Mutating a minibinder against the ribosomal silencing factor RsfS

Target, bacterial RsfS: MKDKSFKIIENSLEDIKALDTKVLNLQKLNTFTDTLLITSGSSSTHMSAISDRVIDDLKKNKIPIQSVQGKNSSDWILLDLGNIVINIMSVSARQYYDLESLWDDSLA

Starting binder, 65 residues: PEIERKYRIDLLKEGDRYFAIVYMITIEDGKEPVEEVVAEVKDRATLLDVMEDAVEEVKEAEKNQ

Backbone model:
């Protein structure tokens, strides 16, 4: 089931042509979630489409979503599944917040 | 450079509230990295809020280095 959720998300993002998807493993950290997924949309419309597609595909496969935050945002939409947190960000917001540097385990 | 500083965020949840701890990691050649808490983000209603605020704390800490 958990592997199924990730595969569904990957396929959704590929089909909707989300940009530069990166997956960060947080299992070794003192954090409540196991996986942080970061991806980008080319516009607020594309970001919303990415969000809607992922939500729809998860619902069709009976995978619960705990919350959706930032739904109307042009910068950052967050989908919280519990064990996986999906961050759909504009290119500029992604560069500003630089989440990838904060949980990247490559230190050298 | 002999000393490098990086930042890390731990995300925590208690009930339906969110918290974050911001660490500064000091890396010096030939020594174990040193982690120290430089900020705490307390009691936010949403994960998005705590993540936004935690990143802003990192940026503020970087200014004070």
């Amino acid at each position: 089931m958990k592997d199924k959720s990730f595969k569904i998300i990957e396929n959704s993002l590929e089909d909707i042509k989300a940009l530069d998807t990166k997956v960060l493993n947080l299992q070794k950290l003192n954090t409540f979630t196991d996986t942080l997924l970061i991806t980008s949309g080319s516009s607020s419309t594309h970001m919303s489409a990415i969000s809607d597609r992922v939500i729809d595909d998860l619902k069709k496969n009976k995978i619960p979503i705990q919350s959706v935050q930032g739904k109307n945002s042009s910068d950052w939409i967050l989908l919280d599944l519990g064990n996986i947190v999906i961050n759909i960000m504009s290119v500029s917001a992604r560069q500003y917040y630089d989440l990838e540097s904060l949980w990247d385990d490559s230190l050298a | 450079p002999e000393i490098e500083r990086k930042y890390r965020i731990d995300l925590l949840k208690e009930g339906d509230r969110y918290f974050a701890i911001v660490y500064m990691i000091t890396i010096e050649d030939g020594k174990e990295p040193v982690e120290e808490v430089v900020a705490e983000v307390k009691d936010r209603a949403t994960l998005l809020d705590v993540m936004e605020d935690a990143v802003e704390e990192v940026k503020e800490a970087e200014k004070n280095q």

In the starting model, the binder's first strand lay against target Thr31, Phe32, Leu102 and Trp103. Its helix ran from target Gln69, across Leu78 and Trp76, to Tyr96 and Tyr97. All structures and binding effects described here were computed, not measured. Each candidate was made from the incumbent, the best design so far, and compared with it.

1. Relative to the incumbent, R8Y/M51E was predicted to make a far poorer binder. No reliable complex emerged. Binder Arg8, on the first strand, had only grazed the target, whereas helix residue Met51 had nestled against target Trp76, Leu99 and Trp103. Burying a carboxylate there would plausibly be costly, although the mutations were not separated.

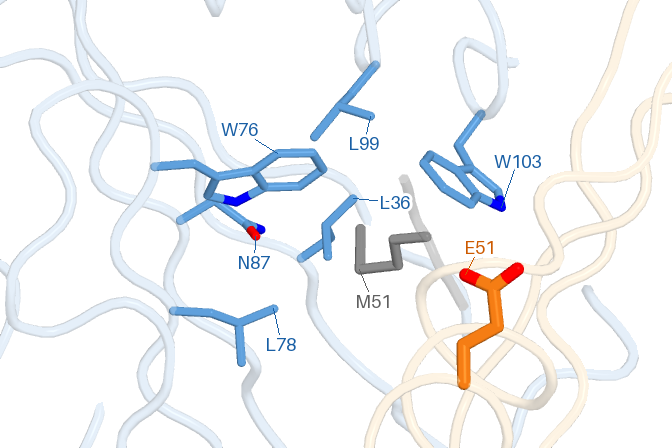
M51E overlaid on the earlier pose near target Trp76, Leu99 and Trp103, with the old side chain gray, the new one orange and target residues blue. Throughout, dashed lines are the polar contacts of just the one model drawn; the description keeps to bonds found in a majority of the models.

2. Once R8L/D10V was made, the predicted interaction was essentially preserved. On the first strand, Leu8 gained packing against target Leu29 and Trp103, but Val10 gave up the contact Asp10 had made with target Asn30. Binder Leu11 and Leu12 also loosened their hold on that loop, so gains and losses may have cancelled.

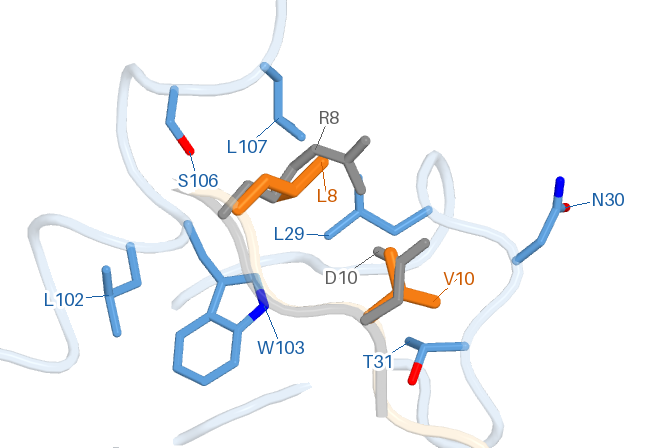
R8L/D10V beside target Leu29, Asn30, Thr31 and Trp103.

3. The binder with L11P/L48Q was expected to bind more avidly, and became the incumbent. Pro11, lacking an amide hydrogen, kept packing on target Phe32 and Trp103 but lost the backbone hydrogen bonds to Thr31 and Phe32. In the helix, Gln48 retained leucine's contacts and added hydrogen bonds to the backbone of target Gly70 and Trp76. Elsewhere, binder Lys6 formed a salt bridge with target Asp104, Asp10 bonded to Thr31 and Ile25 reached Leu107, while binder Lys13 and Tyr18 left Phe32.

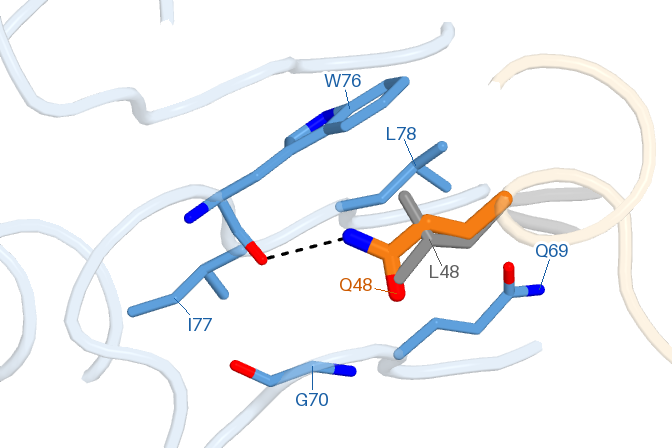
L48Q among target Gln69, Gly70, Trp76 and Leu78.

4. Once L47S was introduced, the binder became far weaker in prediction. It no longer had a dependable pose. Leu47, near the start of the helix, had packed against target Phe32, Leu78 and Val85. Small, polar serine presumably left this hydrophobic patch unfilled.

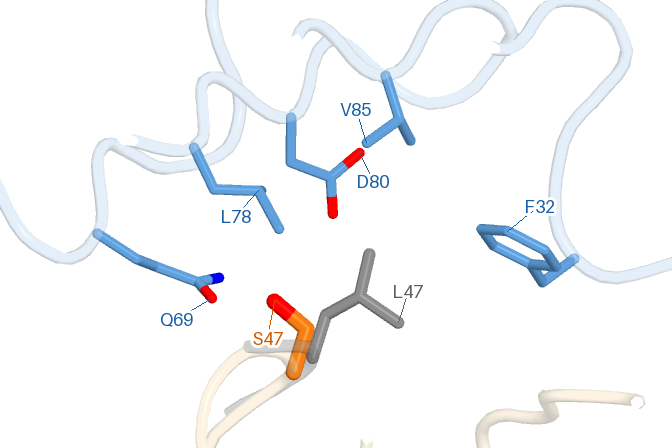
L47S overlaid on the earlier pose, facing target Phe32, Leu78 and Val85.

5. The I9K/E52R mutant was expected to bind far less avidly than the incumbent. Lys9 still touched target Leu102, but lost the packing and backbone hydrogen bond that Ile9 had made with Trp103. The Lys6 salt bridge and Asp10 hydrogen bond also vanished. In the helix, Arg52 packed on target Tyr97 as glutamate had, making the disturbed strand the likelier cause.

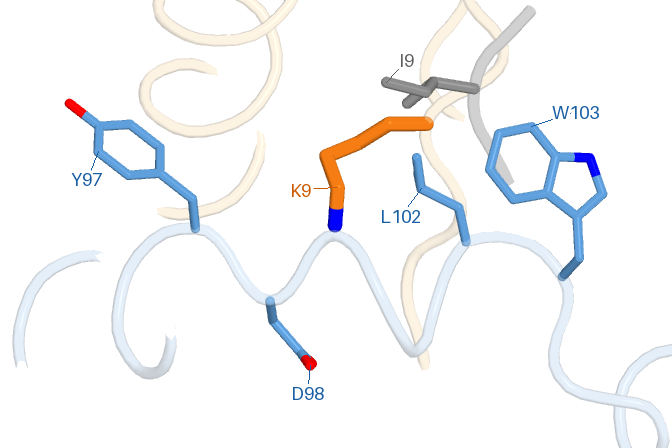
I9K next to target Leu102 and Trp103.

6. The predicted affinity for Q48L was about unaltered. Restoring leucine removed the hydrogen bonds to target Gly70 and Trp76 but kept the packing on Gln69, Trp76 and Leu78. Binder Glu52 slipped off target Tyr97. The glutamine's extra bonds thus seemed dispensable, pointing to L11P as the main source of the gain in candidate 3. Gln48 stayed.

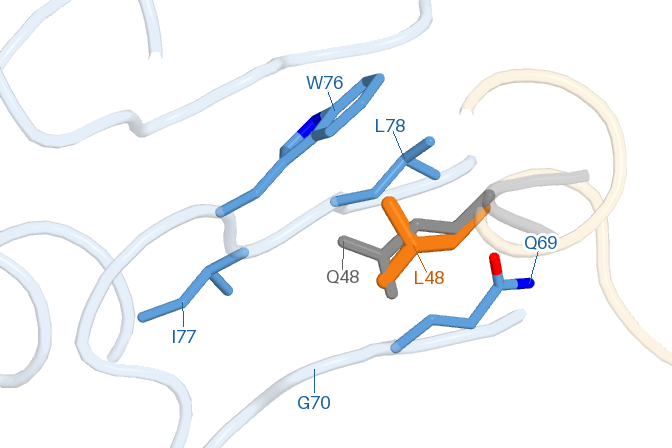
Q48L against target Gln69, Gly70, Trp76 and Leu78.

7. Relative to the incumbent, R8E/K59M gave a much poorer modelled binder. Glu8 packed on target Leu102. Late in the helix, Met59 kept lysine's packing on target Tyr96 but could not replace its hydrogen bond to that residue's backbone. Binder Glu56 lost its own bond to Tyr96, and the Lys6 and Ile25 contacts disappeared. Both mutations removed positive charge, and either could have been responsible.

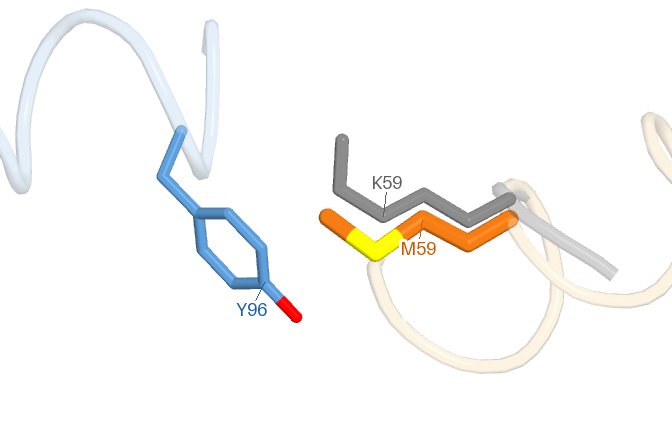
K59M beside target Tyr96.

8. Once L47T was made, the computed interaction was undermined. Thr47 still reached target Phe32, Leu78 and Val85 and added a hydrogen bond to Asp80, but the Lys6 salt bridge and the bond from binder Gln48 to target Gly70 were lost. The milder penalty than with serine suggested that nonpolar bulk mattered here, with threonine supplying only part of it.

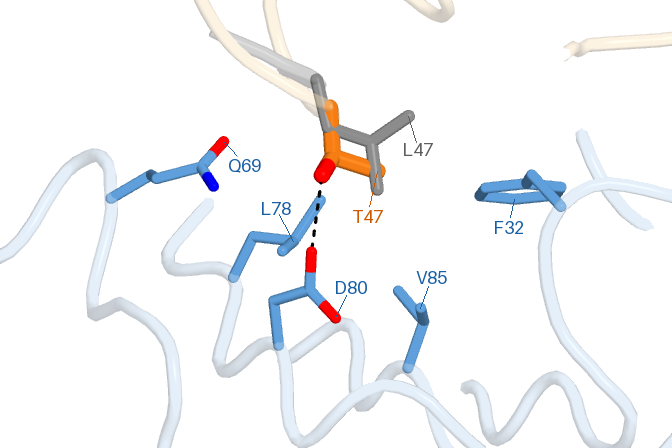
L47T among target Phe32, Leu78, Asp80 and Val85.

9. The binder with R8M/M51L was expected to bind about as avidly as the incumbent. Met8 packed on target Leu102, Trp103 and Asp104, while Leu51 kept Trp76 and exchanged Leu99 for Trp103. Binder Ile9 gained a backbone bond to target Leu102, and Ile25 left Leu107. Position 51 appeared to accept another hydrophobic side chain, at least in this pairing.

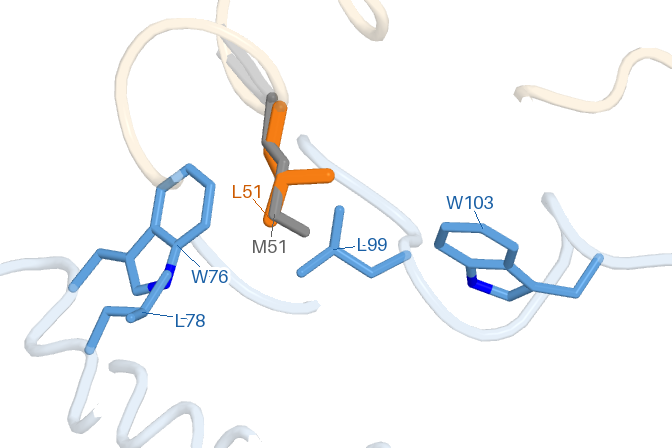
M51L near target Trp76, Leu99 and Trp103.

10. Once D10G/E52R was introduced, the modelled binder became neither tighter nor weaker. Gly10 lost the hydrogen bond to target Thr31, whereas Arg52 packed on Trp76 and Tyr97 and bonded to the latter. Binder Ile9 switched its backbone bond from target Trp103 to Leu102. Arginine being tolerated here cast further suspicion on I9K in candidate 5.

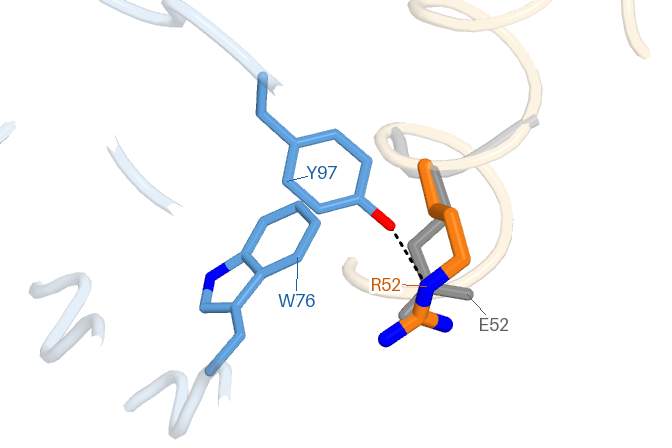
E52R against target Trp76 and Tyr97.

11. The D10S mutant was predicted to bind far less avidly. No credible pose was obtained. Binder Asp10 had hydrogen-bonded to target Thr31, but glycine and valine had both been tolerated here alongside other mutations, so the contacts did not explain this result.

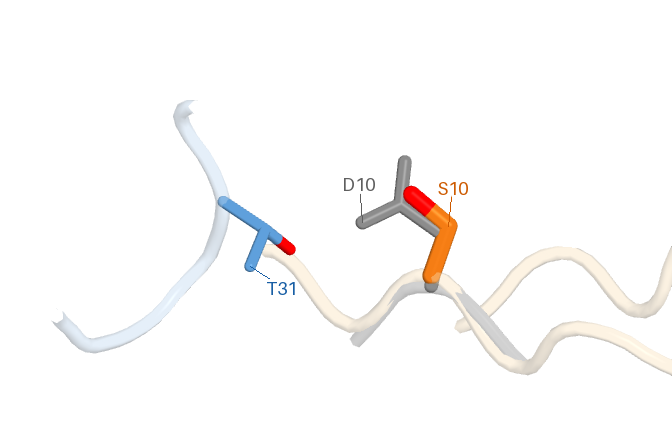
D10S overlaid on the earlier pose beside target Thr31.

12. For T46V, the predicted affinity was compromised. In the loop before the helix, Val46 packed on target Gln69 as threonine had, and binder Ile9 and Tyr18 even gained hydrogen bonds. The contacts offered no explanation; the threonine hydroxyl may have capped the binder's own helix.

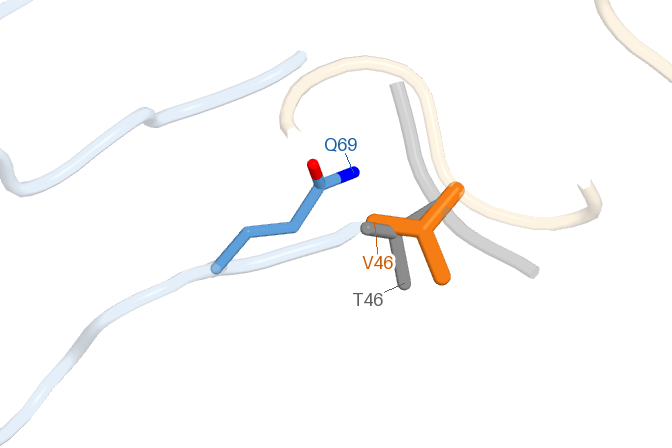
T46V next to target Gln69.

13. Relative to the incumbent, M24R/E52M made a better predicted binder, and both mutations were carried forward. Position 24, on the second strand, had no lasting target contact before or after. Met52 packed on target Trp76 as well as Tyr97, where glutamate had reached only Tyr97. A flexible nonpolar chain plausibly suited these rings, but an indirect contribution from Arg24 could not be excluded.

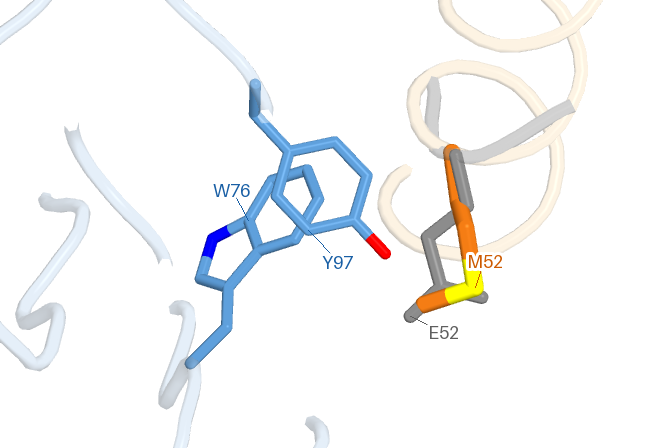
E52M against target Trp76 and Tyr97.

14. Once D49E was made, the modelled interaction remained much as in the incumbent. Neither acid at this helix position engaged the target steadily, so the extra methylene presumably had little to act on. Asp49 was retained.

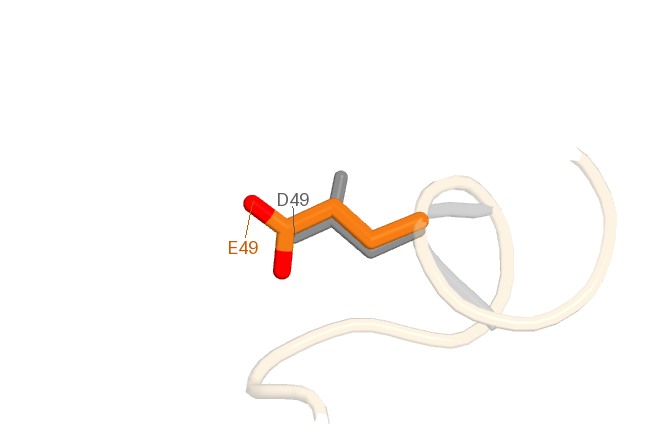
D49E, with no target residue close enough to be drawn.

15. The binder with P11F was expected to bind less avidly. Phe11 packed on target Phe32 and Trp103 as proline had, but binder Ile9 lost its packing and hydrogen bond with Trp103, and Asp10 its bond to Thr31. The larger ring, or the loss of proline's rigidity, may have displaced the neighbouring strand residues.

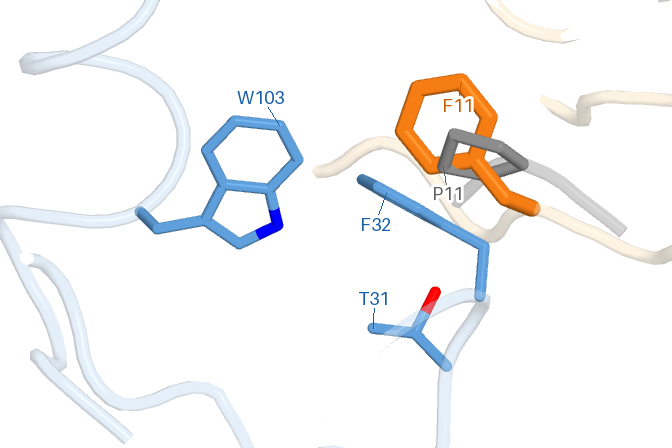
P11F beside target Thr31, Phe32 and Trp103.

16. Once Y18W was introduced, the binder became tighter in prediction and replaced the incumbent. On the second strand, Tyr18 had only brushed target Asp80, whereas Trp18 packed on Phe32. The broader indole probably covered more of that ring, which binder Pro11 and Leu47 also contacted.

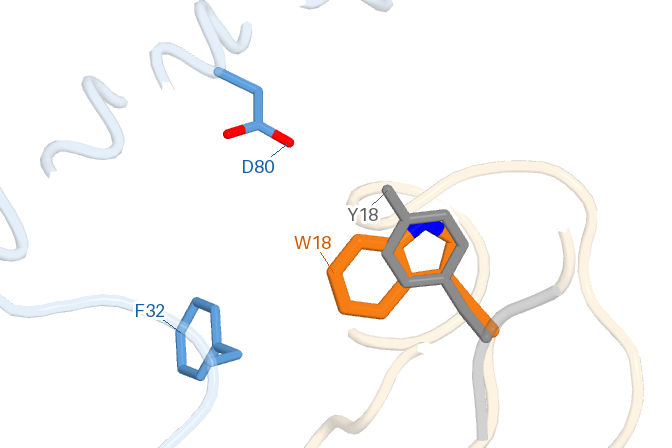
Y18W near target Phe32 and Asp80.

The best design carried L11P/Y18W/M24R/L48Q/E52M. It had a confidently modelled interface and was predicted to bind far better than the starting binder.

Final sequence: PEIERKYRIDPLKEGDRWFAIVYRITIEDGKEPVEEVVAEVKDRATLQDVMMDAVEEVKEAEKNQ

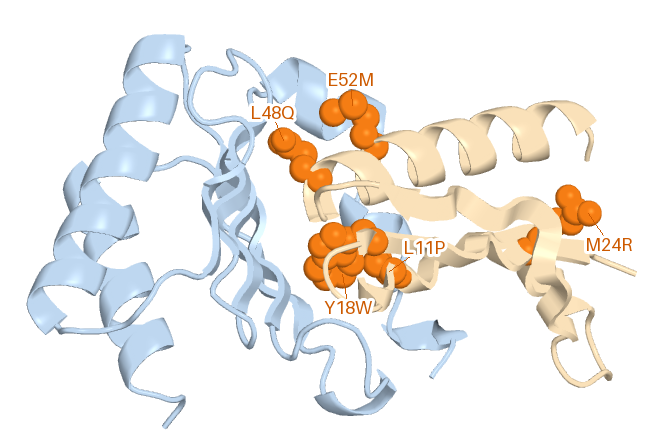
The final complex, with the target pale blue, the binder pale orange and side chains that differ from the start as orange spheres.

Overall, the predictions favored nonpolar cover for the target's aromatic residues. Target Phe32 was best served by binder Leu47, Trp18 and a compact Pro11, and target Leu102 and Trp103 by the hydrophobic Ile9. Around target Trp76, the models accepted methionine or leucine at binder position 51 and glutamine or leucine at 48, and favored Met52 when paired with Arg24. Polar contacts framed this core: binder Lys6 with target Asp104, Asp10 with Thr31, and Glu56 and Lys59 with Tyr96.

The predictions argued against small polar residues at binder position 47, serine at 10, phenylalanine at 11 and valine at 46. On evidence from paired mutations only, they also discouraged charges at 9 and 51 and the R8E/K59M combination. Added hydrogen bonds did not by themselves ensure better predicted binding.